# Side-chain swaps in a minibinder for Soj

The target was the bacterial sporulation initiation inhibitor protein Soj.

Target sequence: MGKIIAITNQKGGVGKTTTAMSLAAGLAYAKKKVLLVDFDPQGNATHGIGASKTGFQKTVYDVLMREDSVDEVKITLDMPPMDVLPSTVDLSGADIDMANYDVGREQLLKNKLEVVRNQYDYVIIDCPPALGLLNTNALTAADSVIIPVQCEYFALEGLTQLLATIRLVQRLWNSKLTIDGILLTMYDATTKLSVEVQQEVRKCFKEKVYQSYIPRNVRLAEAPARGQDIFSYSFSCAGAKAYLSLAQEVVAQNERGRKNAR

Starting binder: GDEDEKQRQIERLADQIQRLMREIENNDDDDPEGRRENRRLMRKIRRKLKKLDRISGKMFDNDDEIDEIWDAMDRLLEVMERRQ

Co-folded model of the target and the binder:
């Protein structure tokens, strides 16, 4: 049974989409069967991973709101070697369309992904940052959440809002939802503030924080501008090494969880 | 029946929580008064989430995980505010 992981935070600019793309690609290059679900109407993961060049006509909106299946809509990429459910701005209309549902509107994505999850080792969902039925659908579908947190003081306040959202989803729609981990992003060892934030976060959250952290690295912004994953763009850069470390940590954590669940 | 009334209470409480979350999104968190109001609203949301647990009568395997992270976040935010 494949593991569904949602990448989310309530605040933009914290490395959410970069993490979704780069973790998915890292798992794929590590020979895992991966589906990347772009669930953000901005479509940044779709563009950044190179799926826009395929000329797709159907999107995750059609899977969510219509009769189209994941298998009909997915794009199979060669580099990285994984499948993608693409997104366009049309997905922004799904909030309005779902509001007309009386029952089950929080579980639409879950029901569609359950049909295909045994085809994959990992399903990675790039969630929209705002509250709403899209975010609720992603969290209802997920087994766990990765929370990217920028190593800056003001980035921490968005975490409390996300915790409330996670708790609400746990209580109403997905009691198994857990936090996979907190991922420190945009770390700059040369600034005192970044070091201090990192130290306080690790002191307070302890083992909830991944050992892996993502440094500030211009290559991480350059790669999606070219429609390339970070590994094919610059395999040896600090950003690529960091996301490979995260992929290894996520796999190791998942394997321990399977042993404990017996 | 009794299950229908319990379900209606759950739905009303969920709606209240979501309205409070949207209010937090609309507040200006660059302003000290807005940040103080948001902390007050977050405490209110947390109390309503606990009420939701009592009404539902369910036990959740990961009950302590979110509470532990939330308590740690509250401590961290207090520490960071004192450094102003």

Every structure and binding outcome below was computed rather than measured.

## Round 1: S56F and A72Q

The S56F/A72Q variant's predicted affinity sank below that of the starting design, which remained the template for the next swaps. Ser56, in binder helix 2, had made no steady contact, whereas phenylalanine packed against the target's Arg171 and Leu172. In helix 3, Ala72 had rested on target Cys204 and Phe205. Glutamine kept Cys204 and hydrogen bonded to its backbone, but lost Phe205.

Binder Ile69 also let go of target Ile179. Those lost nonpolar contacts may have outweighed the gains, though neither swap could be blamed alone.

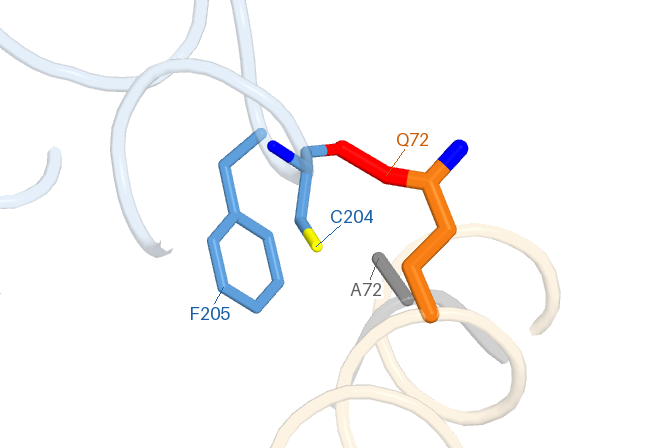
A72Q beside target Cys204 and Phe205, with the old side chain gray, the new one orange and target residues blue. The close-ups each come from a single predicted structure, whose polar contacts are dashed; the text follows the consensus of the predictions, so the two can differ.

## Round 2: I45W and L49Y

I45W with L49Y likely disfavored complex formation by a wide margin, so the template stood. In binder helix 2, Ile45 had only grazed target Ala164, while Leu49 had nestled against Ala164, Arg167 and Leu168. The variant could not be placed on the target with confidence, leaving no new contacts to interpret. Two aromatic rings a helical turn apart may have been a poor fit where leucine had sat.

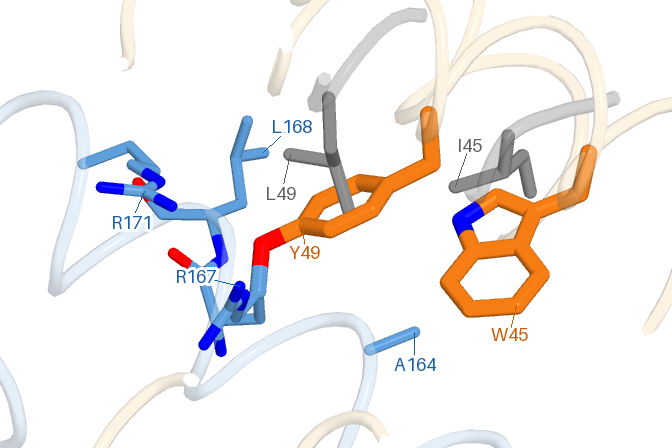
L49Y and I45W with target Ala164, Arg167, Leu168 and Arg171.

## Round 3: N26A and L52I

When N26A and L52I were modeled, the complex was essentially unaffected, and neither was kept. Position 26, in binder helix 1, had no lasting contact as asparagine or alanine. Leu52, in helix 2, had leaned on target Arg171, whereas isoleucine merely brushed Arg171 and Leu168. That contact apparently had some slack in it.

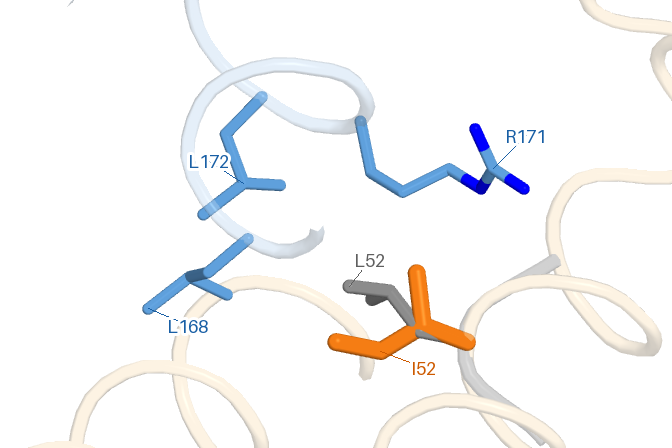
L52I near target Leu168, Arg171 and Leu172.

## Round 4: I17W and Q18V

The I17W/Q18V variant's predicted affinity fell far below the template's, and the pair was dropped. Both original residues, in binder helix 1, had packed against target Leu168. Tryptophan kept that contact and added Ala164 and Thr165, while valine lost it and only skimmed Leu131.

Farther off, binder Leu49 lost target Leu168, and binder Ile66 lost target Leu163. The large indole may have crowded a surface that several binder residues shared, although the shorter side chain at 18 could also have mattered.

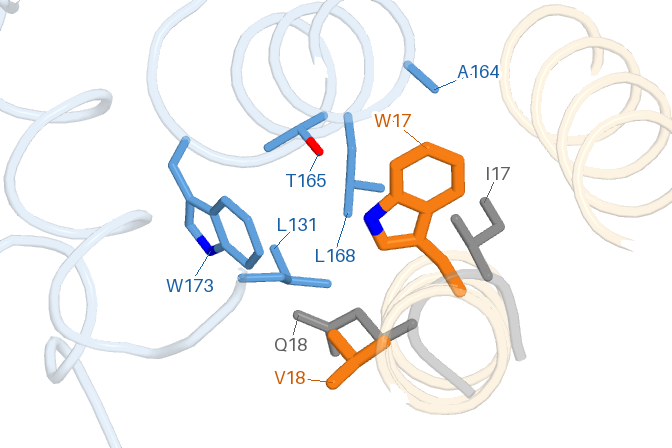
I17W and Q18V with target Leu131, Ala164, Thr165, Leu168 and Trp173.

## Round 5: M21V and W70I

M21V with W70I likely disfavored complex formation strongly, and the template was unchanged. Met21, in binder helix 1, had spanned target Leu131 and Ala164, but valine reached only Leu131. Trp70, in helix 3, had covered target Leu163 and Ala164, but isoleucine reached only Leu163.

Both swaps thus withdrew from Ala164. Because alanine protrudes so little, a partner needs reach to cover it, and the shorter side chains plausibly left a gap. New salt bridges from binder Arg35 to target Glu157 and binder Asp53 to target Arg167 did not rescue the design.

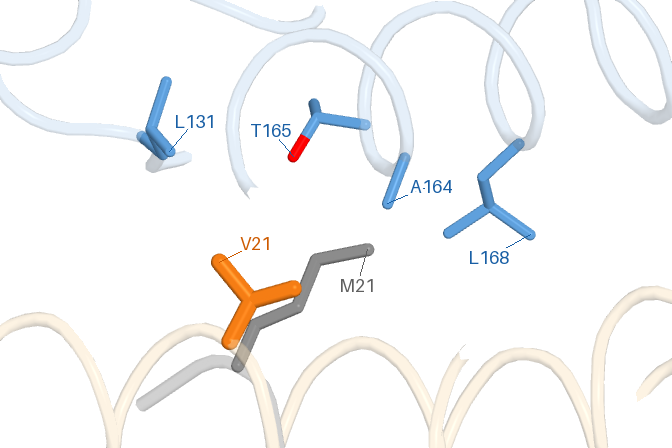
M21V with target Leu131, Ala164, Thr165 and Leu168.

## Round 6: L49V and W70L

When L49V and W70L were modeled, the complex was severely destabilized, so both were discarded. No reliable binding arrangement emerged. The binder's Leu49 and Trp70 had converged on target Ala164 from different helices, with Leu49 also covering Arg167 and Leu168, and Trp70 covering Leu163. Both replacements were hydrophobic, which suggested that size and shape mattered as well as greasiness.

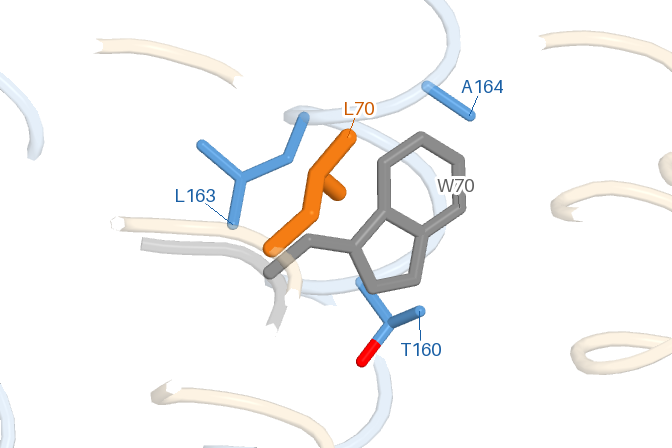
W70L beside target Thr160, Leu163 and Ala164.

## Round 7: L76M and E81N

The L76M/E81N variant's predicted affinity stayed about level with the template's, and it was not adopted. Leu76, in binder helix 3, had touched target Leu156, Glu200, Val201, Cys204 and Phe205. Methionine retained only Leu156 and Glu200. Position 81, farther along the helix, made no steady contact either way.

Binder Met21 picked up target Thr165, and binder Glu25 gained a backbone hydrogen bond to target Lys11, while other hydrogen bonds were lost. The contacts did not clearly explain why thinner packing at 76 cost so little.

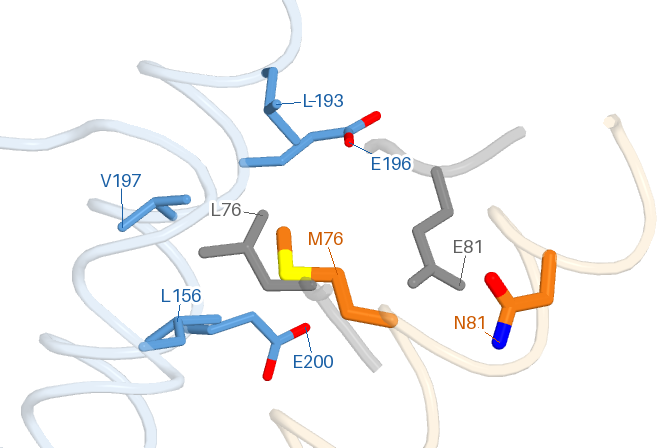
L76M and E81N with target Leu156, Leu193, Glu196, Val197 and Glu200, the old binder overlaid on the new pose.

## Round 8: F60R and E81D

F60R with E81D likely left complex formation unaffected, so the template stayed. Phe60, in the binder loop between helices 2 and 3, had lain against target Arg171 and Ser175. Arginine found no stable partner there, as might be expected beside another positive charge.

Binder Asp81, unlike the glutamate, hydrogen bonded to target Tyr153, and binder Asp53 gained a salt bridge to target Arg167. Either the ring at 60 contributed little or the added polar contacts offset its loss.

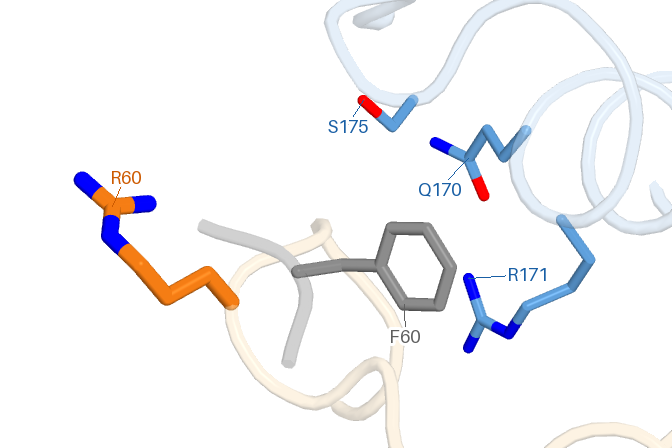
F60R near target Gln170, Arg171 and Ser175.

## Round 9: E65W and M73F

When E65W and M73F were modeled, the complex was destabilized, and the pair was rejected. Glu65, early in binder helix 3, had packed against target Thr178 and Ile179, hydrogen bonded to the Ile179 backbone and formed a salt bridge with Lys208. Tryptophan touched all three but made neither polar interaction.

Binder Phe73 kept methionine's contacts with target Leu156, Leu159, Thr160 and Phe205, and added Glu157. Meanwhile, binder Ile66 and Ile69 both lost target Ile179. The missing polar interactions and disturbed packing around 65 offered a plausible explanation, though not an isolated one.

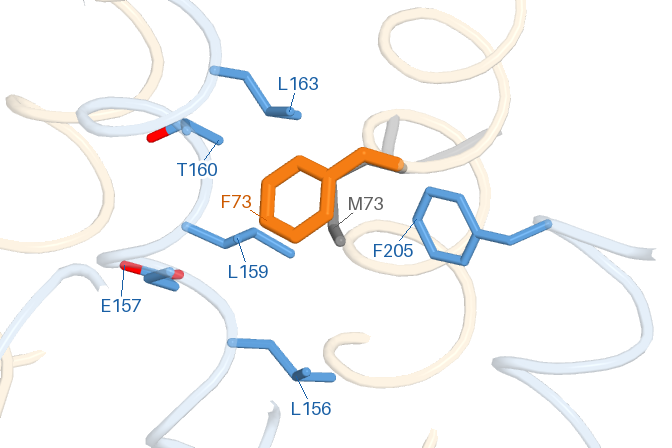
M73F with target Leu156, Glu157, Leu159, Thr160, Leu163 and Phe205.

## Round 10: E25Y and D29E

The E25Y/D29E variant's predicted affinity roughly matched the template's, and neither swap was retained. Glu25, in binder helix 1, had grazed target Gln10, Ala130 and Leu131, whereas tyrosine settled against Lys11. Asp29, in the following loop, had sat near the like-charged target Glu157, and glutamate instead brushed Gln161. Adding a ring contact and apparently easing a repulsion brought no clear benefit at this edge.

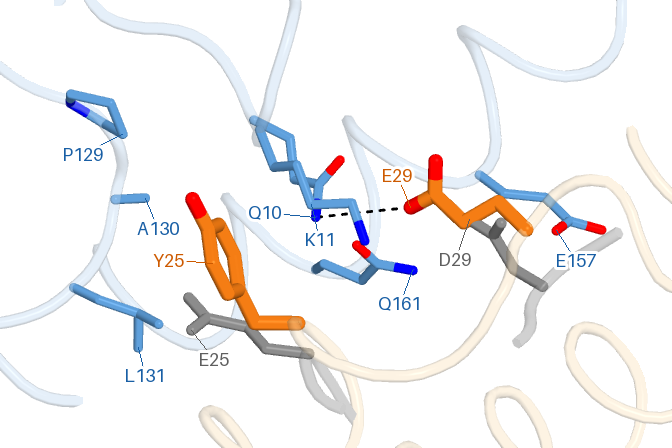
E25Y and D29E with target Gln10, Lys11, Pro129, Ala130, Leu131, Glu157 and Gln161.

## Round 11: E25Q and I66G

E25Q with I66G likely favored complex formation, and this variant became the template. Binder Gln25 packed against target Leu131, which glutamate had scarcely touched. A neutral amide is generally easier than a carboxylate to place beside leucine. Ile66, in binder helix 3, had contacted target Leu163, Arg167 and Ile179, while glycine only skirted Arg167 and Gln170.

Binder Met21 gained target Thr165, and binder Asp53 and Ser56 gained a salt bridge to target Arg167 and a hydrogen bond to target Arg171, respectively. Hydrogen bonds from binder Asp63 and Glu65 disappeared. Removing bulk at 66 may have let the binder settle differently, but the credit belonged to the pair.

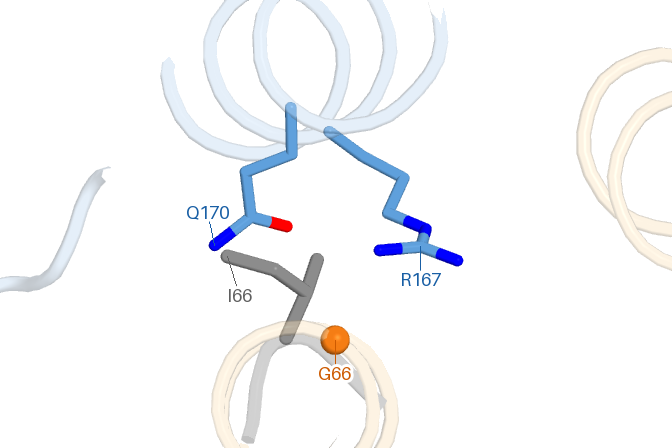
I66G near target Arg167 and Gln170, with the old binder overlaid on the new pose.

## Round 12: A14V and L49A

When A14V and L49A were modeled, the complex was greatly destabilized, and the round 11 template stood. In binder helix 1, Val14 packed against target Leu168 and Leu172, which alanine had hardly reached. Ala49, however, lost all of leucine's contacts with target Ala164, Arg167 and Leu168. Binder Gln18 lost target Leu168 too.

Tyrosine, valine and alanine at 49 had now each accompanied a large predicted loss. Each came with another swap, but together they suggested a close fit for leucine.

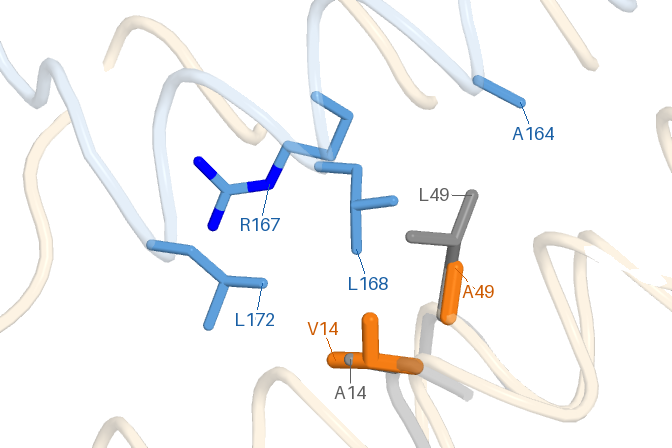
L49A and A14V with target Ala164, Arg167, Leu168 and Leu172.

## Round 13: D63Q and I69T

The D63Q/I69T variant's predicted affinity dropped below the template's, so it was set aside. The binder's loop residue Asp63 had formed salt bridges with target Arg167 and Arg171, and neutral glutamine held neither. Ile69, in helix 3, had packed against target Leu163 and Ile179, while the smaller, more polar threonine kept only Leu163. Losing either the charge pairing or the hydrophobic cover could have accounted for the decline.

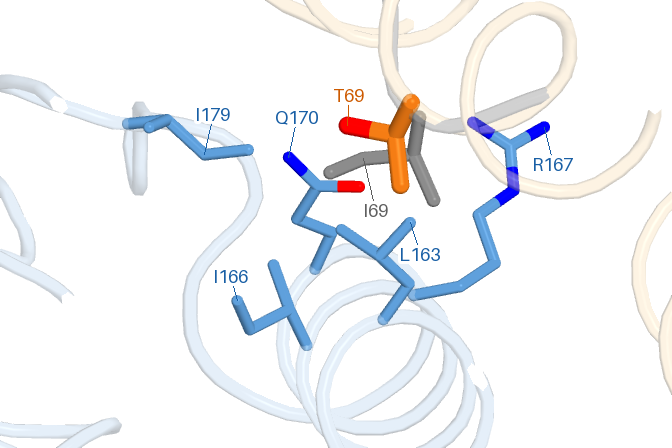
I69T with target Leu163, Ile166, Arg167, Gln170 and Ile179.

## Round 14: D53E and S56W

D53E with S56W likely disfavored complex formation, leaving the template in place. Asp53, in binder helix 2, had paired with both target Arg167 and Arg171. The longer glutamate paired only with Arg167, suggesting that geometry mattered alongside charge. Binder Trp56 replaced serine's hydrogen bond to target Arg171 with packing against Arg171 and Leu172. As in round 1, an aromatic at 56 added contact in a variant that fared worse overall.

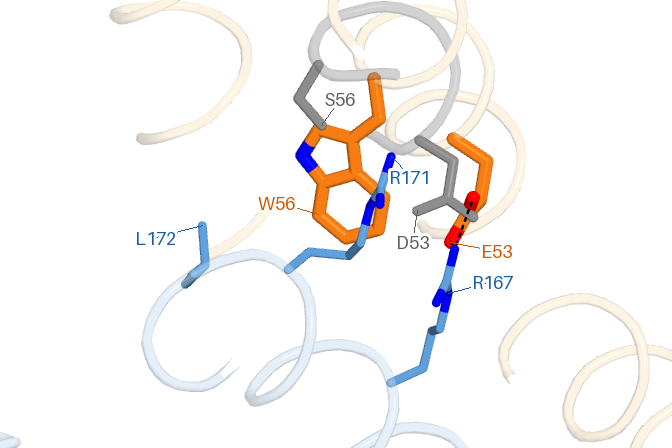
D53E and S56W with target Arg167, Arg171 and Leu172.

## Round 15: Q18M and R75Y

When Q18M and R75Y were modeled, the complex was stabilized, and both entered the template. Binder Met18 packed against target Leu168 as glutamine had, but offered it a nonpolar partner. Arg75, in binder helix 3, had touched target Cys204 and hydrogen bonded to its backbone, while also pressing against the like-charged Lys206. Tyrosine packed against target Lys203 and Cys204 and hydrogen bonded to Glu200.

Binder Leu52 gained target Leu172 and binder Met80 gained target Leu156, though binder Leu76 lost Leu156 and Phe205. Better hydrophobic matching and relief of repulsion were both plausible contributors.

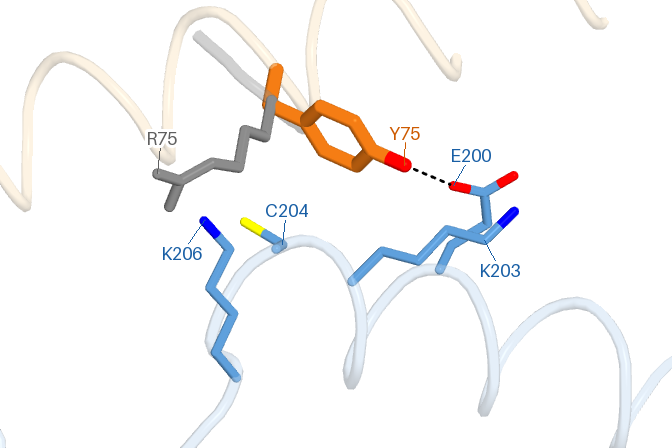
R75Y with target Glu200, Lys203, Cys204 and Lys206.

## Round 16: S56F and M73F

The S56F/M73F variant's predicted affinity stayed about level with the new template's, and it was not taken up. Binder Ser56 by now only brushed target Arg171, while phenylalanine packed against Arg171 and Leu172. Binder Met73 now lay on target Leu163 and Ala164, and phenylalanine added Thr160.

Against that, binder Asp63 lost its salt bridge to target Arg167, and binder Ile69 lost target Leu163. Both swaps seemed tolerable here, hinting that their partners or the older template had mattered in rounds 1 and 9.

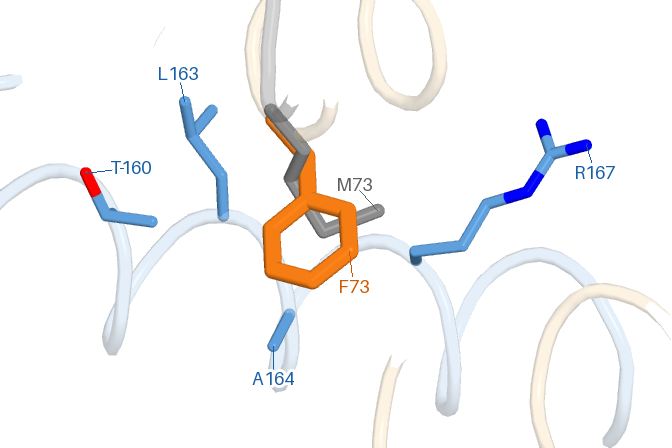
M73F with target Thr160, Leu163, Ala164 and Arg167.

## The final design

The best design was the round 15 template, carrying Q18M, E25Q, I66G and R75Y. It was predicted to bind far better than the start, with a confidently modeled interface.

Final binder: GDEDEKQRQIERLADQIMRLMREIQNNDDDDPEGRRENRRLMRKIRRKLKKLDRISGKMFDNDDEGDEIWDAMDYLLEVMERRQ

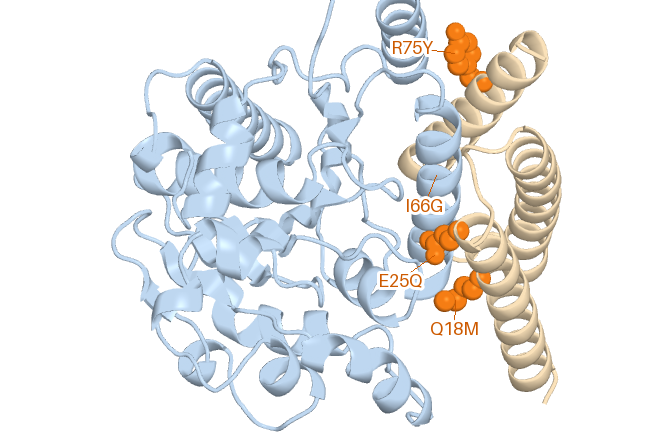
The final complex, with the target pale blue, the binder pale orange and the side chains that differ from the start as orange spheres.

## What Soj wants from a binder

The predictions favored well-fitted hydrophobic cover over the target's Leu131, Leu163, Ala164 and Leu168. The binder supplied it through Ile17, Met18, Met21, Leu49, Ile69 and Met73, with Trp70 ending up against target Arg167. Leucine at 49 and a large side chain at 70 had the most repeated support, although every swap was tested in a pair.

Around that core, the predictions favored binder aspartates at 53 and 63 facing the target's Arg167 and Arg171. They also favored neutral glutamine at 25 together with glycine at 66, and tyrosine at 75, near target Glu200 and Cys204, together with methionine at 18.

The changes to avoid, on these predictions, were shortening binder residues 21, 49, 69 or 70, forcing large rings into 17, 45, 49 or 65, and removing the charge at 63. Aromatics at 56 or 73 added contacts but never accompanied a predicted gain.